Designing a nanobody against a DUF4160 domain-containing protein

The surface this nanobody covers on its target, a DUF4160 domain-containing protein, has three parts: a strand with exposed backbone, a helix mixing charged and hydrophobic side chains, and the C-terminal tail.

Target sequence: MPQILRIGPYTIYFWSNENNPLEPIHVHIAEGTPSENATKIWITSTGKTLLSNNSSHIPDRILRKIMRIIESNSAAIIEKWINQFGEIRYFC

Starting nanobody: EVQLVESGGGLVQPGRSLTLSCAASGFTFSIDNVGWYRQAPGKQRELVAAIVDGEAYYADSVKGRFTISRDNAKNSIYLQMNSLRPEDTALYYCAAGDDHYTYDYWGQGTQVTVSS

Modelled complex:
């Protein structure tokens, strides 16, 4: 499981076992240990972020800040995704 | 004060269509950053469709079946839902905000139930 970033108590990651069919590129945000029901964020083809769900119940002000940081790192995240899966699709 | 009010939900059979409407009132911002979310029983609320900077985006599960649109003259946002499936059963929420990260305003939801 590639851990991409840590921001205070929050871990940003994606699962290394995304399989058939491969979802559009996304990351999860969890407080502490990654879980199956963590907040999910789509990464767009233009490097923006869209909230899929906030399953970790991150306060909106904090979630907005984390999403901006993810956007600033989107190129690196996309590179890691392609290295892991060999292909990429975008939600948008 | 800003209000978003959804309507158009109901009980429909699989394969049928519904149009959801979201009437926005009391806002002083553009509705260029809007979305439809849904929450199925026992699941988390999740994105269905969004308009971001004038472009429409869709979750994979609804692409080709659902269409988000807006009518700025009527301050309204729509979700056209075609070829409905039981898996589309959920409480549907309209959301709007100043940017596309999180939304400051949410409706109370309109129920869509797809069942024979």
């Amino acid at each position: 499981m590639p851990q991409i970033l840590r921001i205070g108590p929050y871990t940003i990651y994606f699962w290394s076992n995304e399989n058939n069919p491969l979802e559009p590129i996304h990351v999860h945000i969890a407080e502490g240990t990654p879980s199956e029901n963590a907040t999910k964020i789509w990464i767009t083809s233009t490097g923006k972020t869209l909230l899929s769900n906030n399953s970790s119940h991150i306060p909106d002000r904090i979630l907005r800040k984390i999403m901006r940081i993810i956007e600033s790192n989107s190129a690196a995240i996309i590179e890691k995704w392609i290295n892991q899966f060999g292909e990429i699709r975008y939600f948008c | 004060e800003v209000q978003l009010v959804e309507s158009g939900g109901g009980l429909v059979q699989p394969g049928r269509s519904l149009t959801l409407s979201c009437a926005a009132s009391g806002f002083t911002f553009s509705i260029d950053n809007v979305g439809w979310y849904r929450q199925a029983p026992g699941k988390q609320r999740e994105l269905v469709a969004a308009i971001v900077d004038g472009e429409a985006y869709y979750a994979d599960s609804v692409k080709g079946r659902f269409t988000i649109s807006r009518d700025n003259a009527k301050n309204s946002i729509y979700l056209q839902m075609n070829s409905l499936r039981p898996e589309d059963t959920a409480l549907y929420y309209c959301a709007a905000g100043d940017d596309h990260y999180t939304y400051d305003y949410w409706g109370q939801g309109t129920q869509v139930t797809v069942s024979s």

Every structure and binding outcome here comes from prediction, with no measurement behind it. Numbering runs sequentially along each chain rather than by an antibody scheme, and residues belong to the nanobody unless marked as the target's. Each variant is built on the current lead, the best design so far, beginning with the starting nanobody.

1. Problem: In CDR3, T102 rests against target D60 and L63 and hydrogen-bonds to target R64, while V34 in CDR1 has no steady contact. What does V34M+T102F do? Solution: It brings a predicted gain and becomes the current lead. F102 lies against target L63, R64 and M67, and the neighboring Y101 moves from the helix to the strand. M34 stays off the target, so the ring covering nonpolar helix surface is the likelier cause, though neither substitution is tested alone.

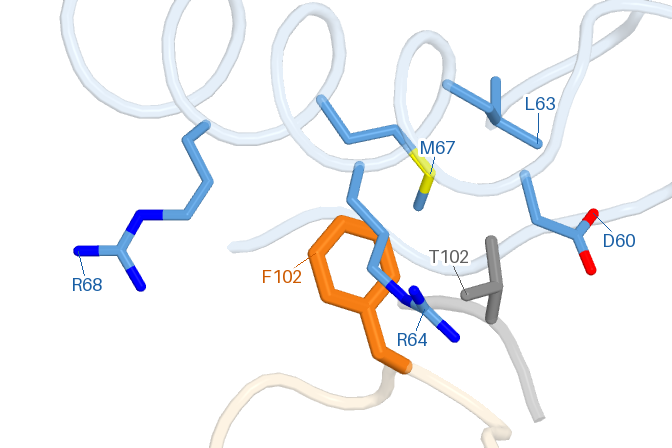
T102F beside target L63, R64 and M67, with the old side chain gray, the new one orange and target residues blue. These views use one predicted model apiece and draw its polar contacts as dashes; the text counts only contacts that most of the models share.

2. Problem: Y58 in CDR2 grazes target F91, F102 sits on the helix, and D104 forms a salt bridge with target R64. How does Y58F+F102Y+D104N compare? Solution: Predicted binding is about level, and the current lead stays. F58 still grazes the tail, Y102 adds a hydrogen bond to the backbone of target D60, and neutral N104 gives up the salt bridge. The new bond and the lost charge pair may offset each other.

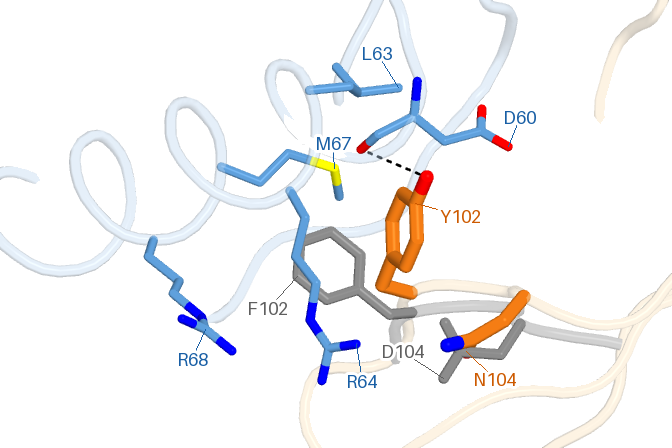
F102Y+D104N near target D60, L63, R64 and M67.

3. Problem: Y57 lies against target F91 and C92, Y58 brushes target F91, and Y103 contacts target L50. What follows from Y57L+Y58L+Y103F? Solution: A large predicted loss, with no reliable placement on the target. Leucine may be a poor substitute for a flat ring against the tail, but the three substitutions cannot be separated.

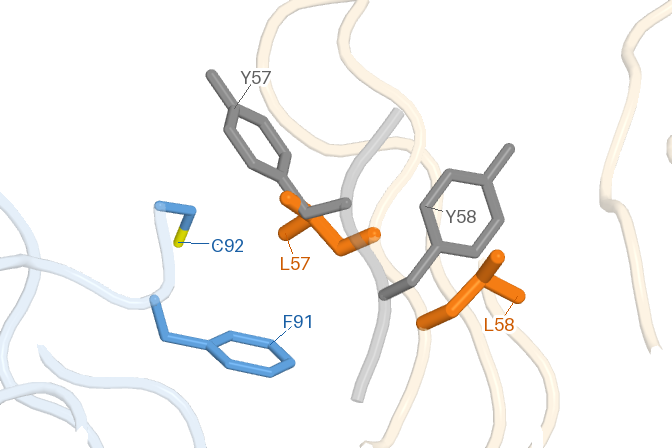
Y57L+Y58L beside target F91 and C92.

4. Problem: Y101 touches target T44, K48, T49 and L50, whereas F29 in CDR1 has no lasting contact. How does F29S+Y101F fare? Solution: The result is a predicted loss. F101 keeps the same neighbors and S29 stays off the target, although V52 slips away from target C92. The contacts explain little here; removing F29 might loosen the nanobody's own loop packing.

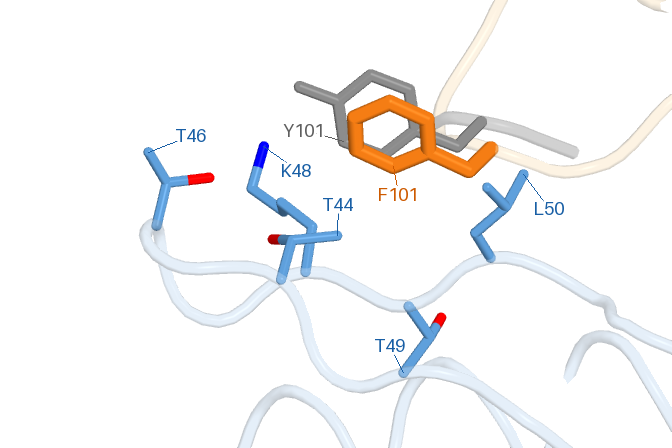
Y101F near target T44, K48, T49 and L50.

5. Problem: V52 in CDR2 meets target C92, and F102 covers target L63, R64 and M67. What happens with V52K+F102Y? Solution: The predicted loss is large, and the complex has no dependable arrangement. Since Y102 is accommodated in variant 2, suspicion falls on lysine, which puts a long, charged side chain at a small nonpolar contact.

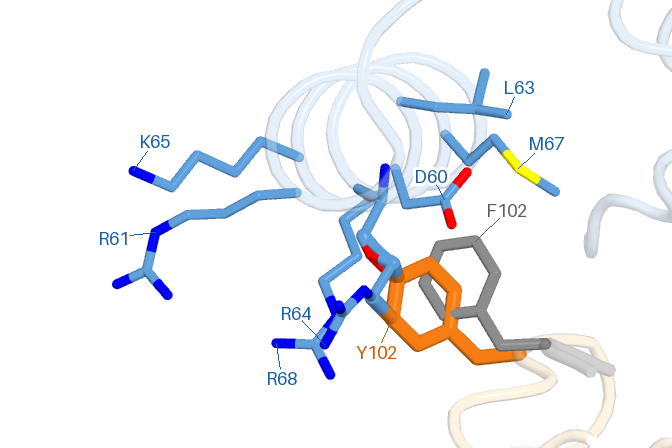
F102Y beside target L63, R64 and M67.

6. Problem: D98 in CDR3 has no stable target partner, while F102 leans on the helix. Where does D98E+F102T land? Solution: It gives a predicted loss. E98 finds no partner either, T102 reaches only target R64, and the salt bridge from nanobody D60 to target R89 disappears. Threonine probably covers too little hydrophobic surface, in keeping with variant 1.

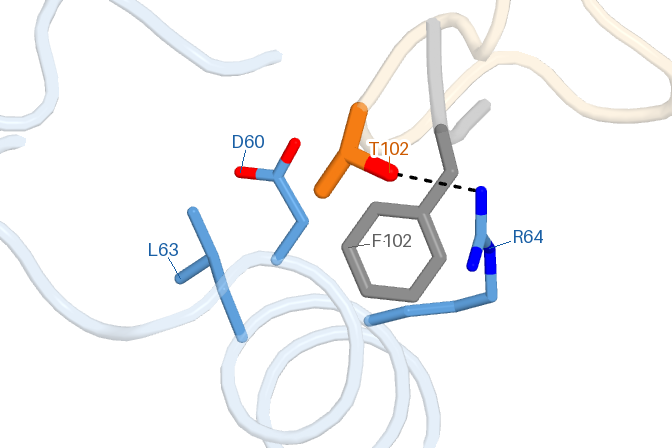
F102T near target D60, L63 and R64, with the old binder overlaid on the new pose.

7. Problem: Y57 contacts target F91 and C92, H100 touches target R68, and F102 lies on the helix. What is the effect of Y57F+H100S+F102M? Solution: A loss is predicted. F57 keeps the tail contacts and M102 meets target D60, L63 and M67, but S100 only skims the surface. D99 gains a salt bridge to target K48, while the V52 contact with target C92 and the bridge to target R89 go. These scattered losses may outweigh the new pairing.

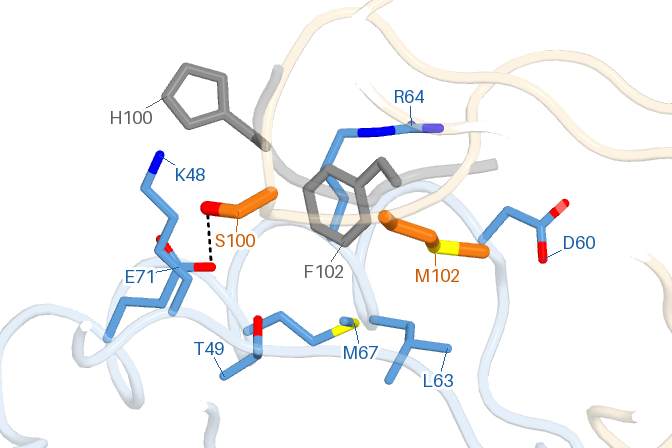
H100S+F102M among target T49, L63, M67 and E71.

8. Problem: Y57 rests on the target's tail, Y101 lies along its strand, and D99 has no steady contact. What comes of Y57R+D99I+Y101W? Solution: No convincing complex forms in the model, a large predicted loss. Charge at the tail, a hydrophobic residue replacing aspartate and extra bulk at the strand could each contribute.

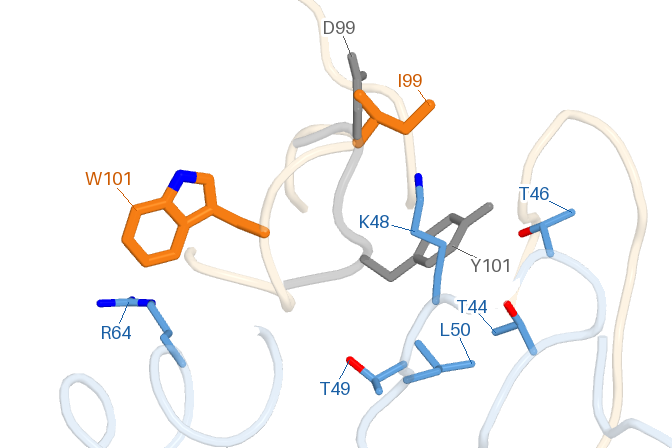
D99I+Y101W overlaid on the earlier pose, near target K48, T49, L50 and R64.

9. Problem: V52 and Y57 both touch target C92, Y57 also meets target F91, and F102 contacts the helix. How does V52I+Y57F+F102G perform? Solution: It suffers a large predicted loss and cannot be placed reliably. F57 keeps its contacts in variant 7, so glycine, which removes the ring and makes CDR3 more flexible, is a stronger suspect. Crowding by I52 is also possible.

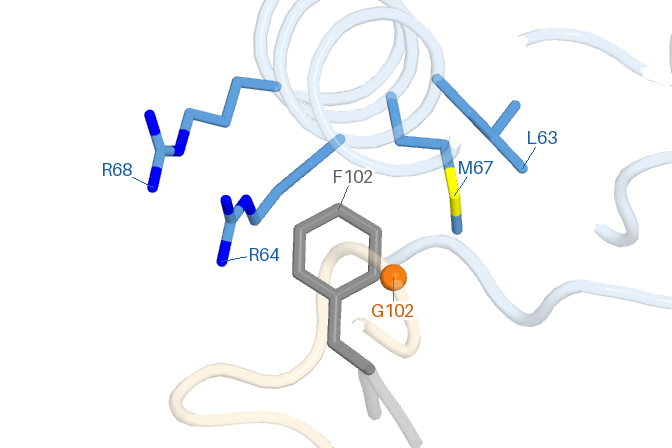
F102G beside target L63, R64, M67 and R68.

10. Problem: Y58 brushes target F91, Y101 spreads over target T44, K48, T49 and L50, and D104 pairs with target R64. What does Y58F+Y101N+D104E change? Solution: This variant shows a predicted loss. F58 and E104 preserve their roles, but N101 hardly reaches the strand, and V52 and D60 lose their tail contacts. Asparagine may be too small and polar to replace the ring.

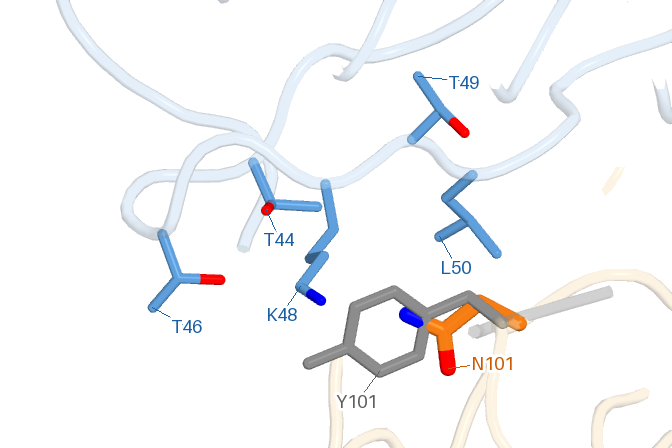
Y101N near target T44, K48, T49 and L50.

11. Problem: Y58 lightly touches target F91, H100 meets target R68, and F102 sits nearby on the helix. What about Y58M+H100W+F102M? Solution: The model gives a large predicted loss, with no trustworthy binding geometry. M102 can occupy the helix in variant 7, which suggests trouble from bulky W100, from M58 or from the combination.

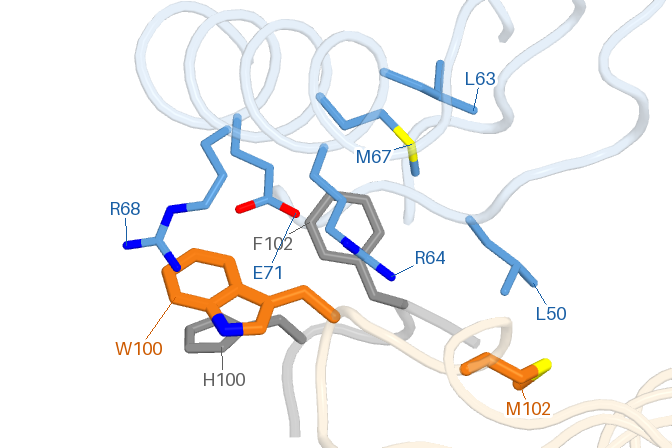
H100W+F102M overlaid on the earlier pose, near target M67, R68 and E71.

12. Problem: F29 makes no steady target contact, while F102 covers target L63, R64 and M67. How does F29S+F102T turn out? Solution: The binding position becomes uncertain, and the predicted loss is large. Both substitutions appear in milder losses, variants 4 and 6, so weaker internal support and poorer helix coverage may compound each other.

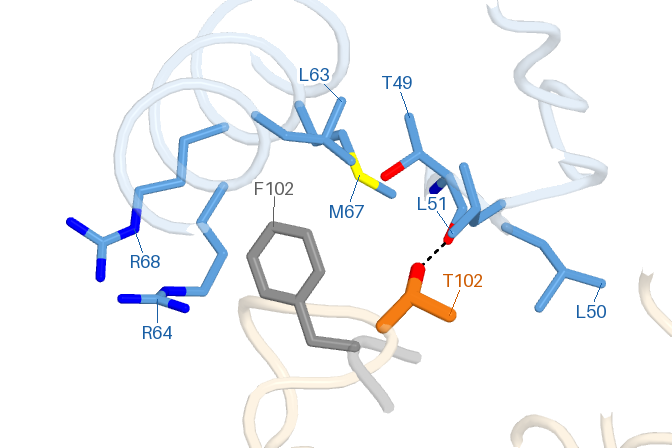
F102T with target L50, L63, R64 and M67.

13. Problem: Y58 grazes target F91, H100 leans on target R68, and Y101 follows the strand. What results from Y58G+H100T+Y101F? Solution: A large predicted gain makes this the current lead. G58 still hardly contacts the tail, but CDR3 rearranges. T100 hydrogen-bonds to the backbone of target T49, F101 moves onto target M67 and R68, F102 shifts to target L50, and D99 forms a salt bridge with target K48. Y101F also occurs in a loss, variant 4, so the benefit probably depends on its companions, which may let the loop match both its rings and its polar groups to the surface.

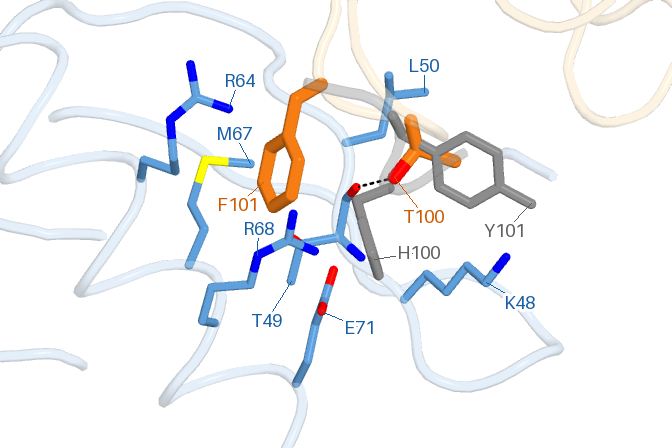
H100T+Y101F among target T49, L50, M67 and R68.

14. Problem: A50 in CDR2 just reaches target F91, V52 contacts target C92, and F101 rests on target M67 and R68. What does A50I+V52E+F101E do? Solution: It produces a large predicted loss, leaving no credible pose. Two hydrophobic contact residues become carboxylates, which are costly to bury, and the nearby target R68 apparently cannot compensate. I50 may add crowding.

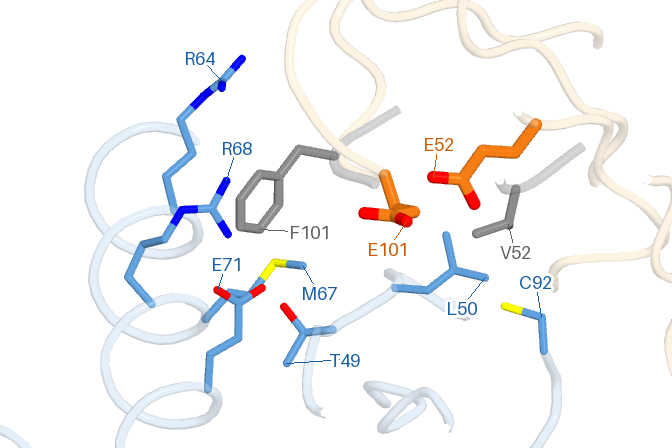
V52E+F101E near target M67, R68 and C92.

15. Problem: D99 pairs with target K48, and T100 bonds to the backbone of target T49. How does D99R+T100E compare? Solution: The outcome is a predicted loss. R99 has no steady partner, E100 pairs with target R68, and F102 leaves target L50 for the helix. Arginine is probably repelled by the target lysine, and the new salt bridge seems not to repay the lost hold on the strand.

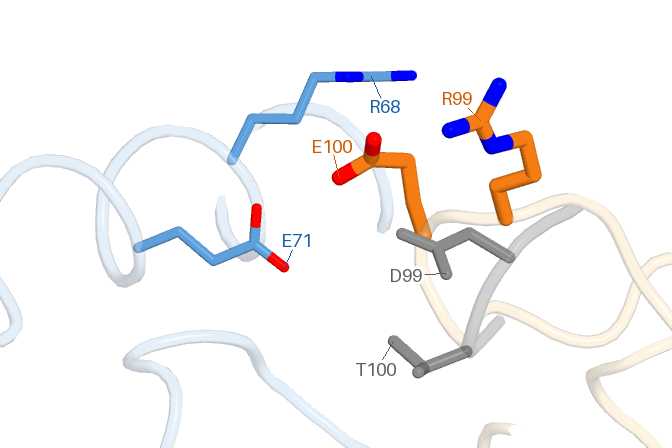
D99R+T100E near target R68 and E71, with the old binder overlaid on the new pose.

16. Problem: G58 skims target F91, while D99 and T100 engage target K48 and T49. What happens with G58F+D99K+T100I? Solution: A large loss is predicted, without a well-defined complex. Lysine would face a like charge, isoleucine lacks threonine's hydroxyl, and phenylalanine restores bulk at 58. Any of these could upset the current lead's arrangement.

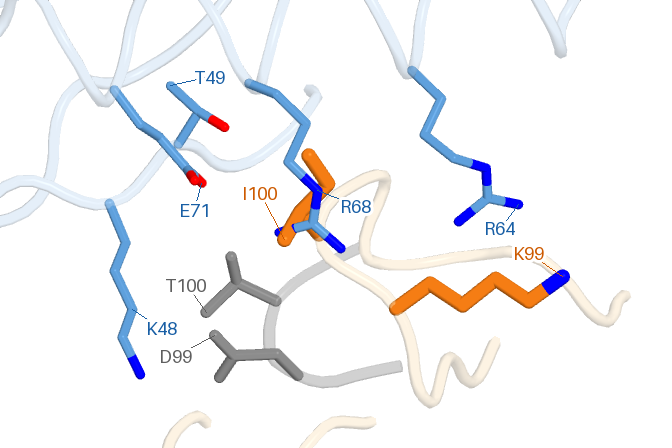
D99K+T100I overlaid on the earlier pose, near target K48, T49 and E71.

17. Problem: A50 and G58 sit at the fringe of target F91, and F101 covers target M67 and R68. Where does A50L+G58W+F101W land? Solution: At a large predicted loss, with a shifted pose. Nanobody L50 reaches target C92 as V52 loses it, W58 remains marginal, and W101 moves to target K48, L50 and C92. With all three side chains enlarged, the nanobody may be pushed into a poorer fit despite the fresh contacts.

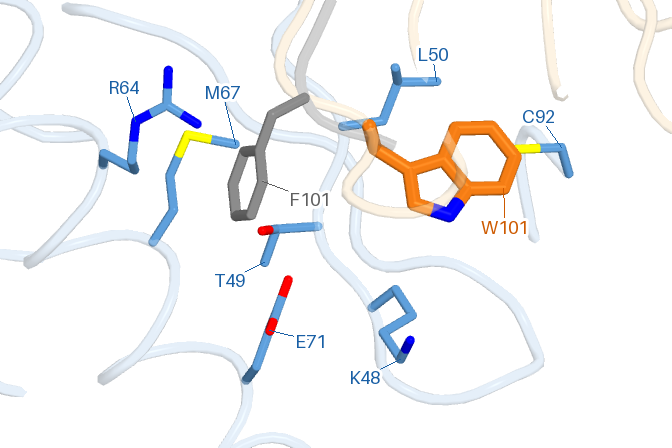
F101W among target K48, L50, M67 and C92.

18. Problem: Y57 lies on target F91 and C92, G58 brushes target F91, and F102 meets target L50. How does Y57R+G58A+F102L fare? Solution: It ends in a large predicted loss. R57 keeps the tail contacts and bonds to the backbone of target F91, A58 stays peripheral, and L102 touches target K48 and L50. However, the T100 hydrogen bond and the bridge to target R89 vanish, suggesting that reasonable local contacts come at the expense of the wider fit.

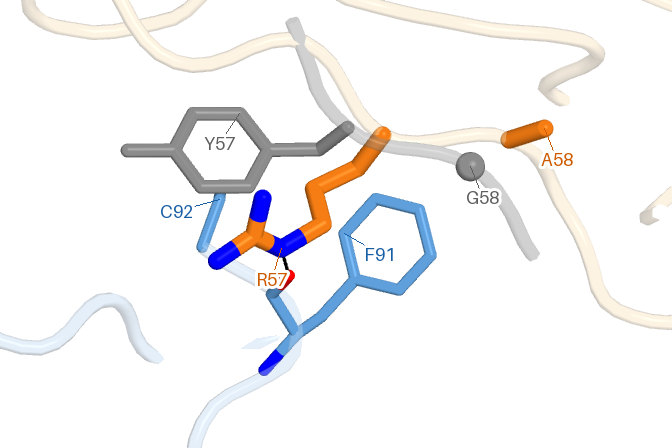
Y57R+G58A beside target F91 and C92.

The best design overall is variant 13, which carries V34M+Y58G+H100T+Y101F+T102F relative to the start. It shows a large predicted gain over the starting nanobody and has a confidently modelled interface.

Final sequence: EVQLVESGGGLVQPGRSLTLSCAASGFTFSIDNMGWYRQAPGKQRELVAAIVDGEAYGADSVKGRFTISRDNAKNSIYLQMNSLRPEDTALYYCAAGDDTFFYDYWGQGTQVTVSS

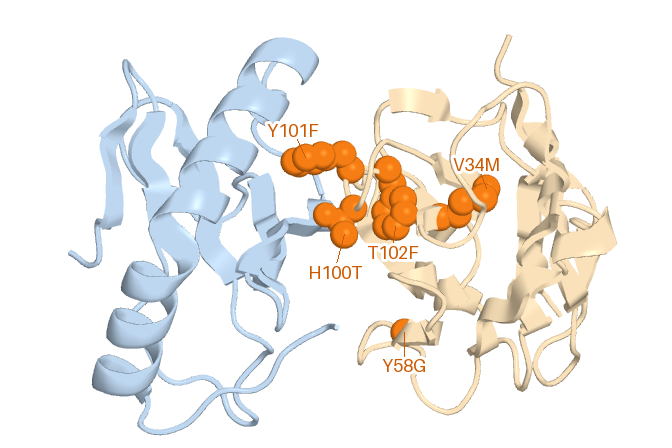
The whole final complex, with the target pale blue, the nanobody pale orange and side chains that differ from the start as orange spheres.

For this target, the predictions favor a CDR3 that spans strand and helix, with an aromatic center and acidic ends. F101 covers target M67 and R68, F102 covers target L50, and Y103 lies among target L51, D60, R64 and M67. On either side, D99 pairs with target K48 and D104 with target R64, while small, polar T100 bonds to the backbone of target T49. Position 104 appears more forgiving, since asparagine there is part of a variant that holds level.

Outside CDR3, the favored design holds the target's tail with compact, nonpolar V52 and aromatic Y57, and has glycine at 58, though its separate contribution is unknown. The framework, never varied here, also takes part: Y37 and L47 hydrogen-bond to the target strand's backbone, and D60 pairs with target R89.

The predictions disfavor variants with charge at 52, positive charge at 57 or 99, small residues at 102, tryptophan at 100 or 101, a nonaromatic polar residue at 101, or serine at 29. All of these come from combined substitutions, so they are best read as tendencies. Across them, a new contact is seldom worth disturbing the existing fit to strand, helix and tail.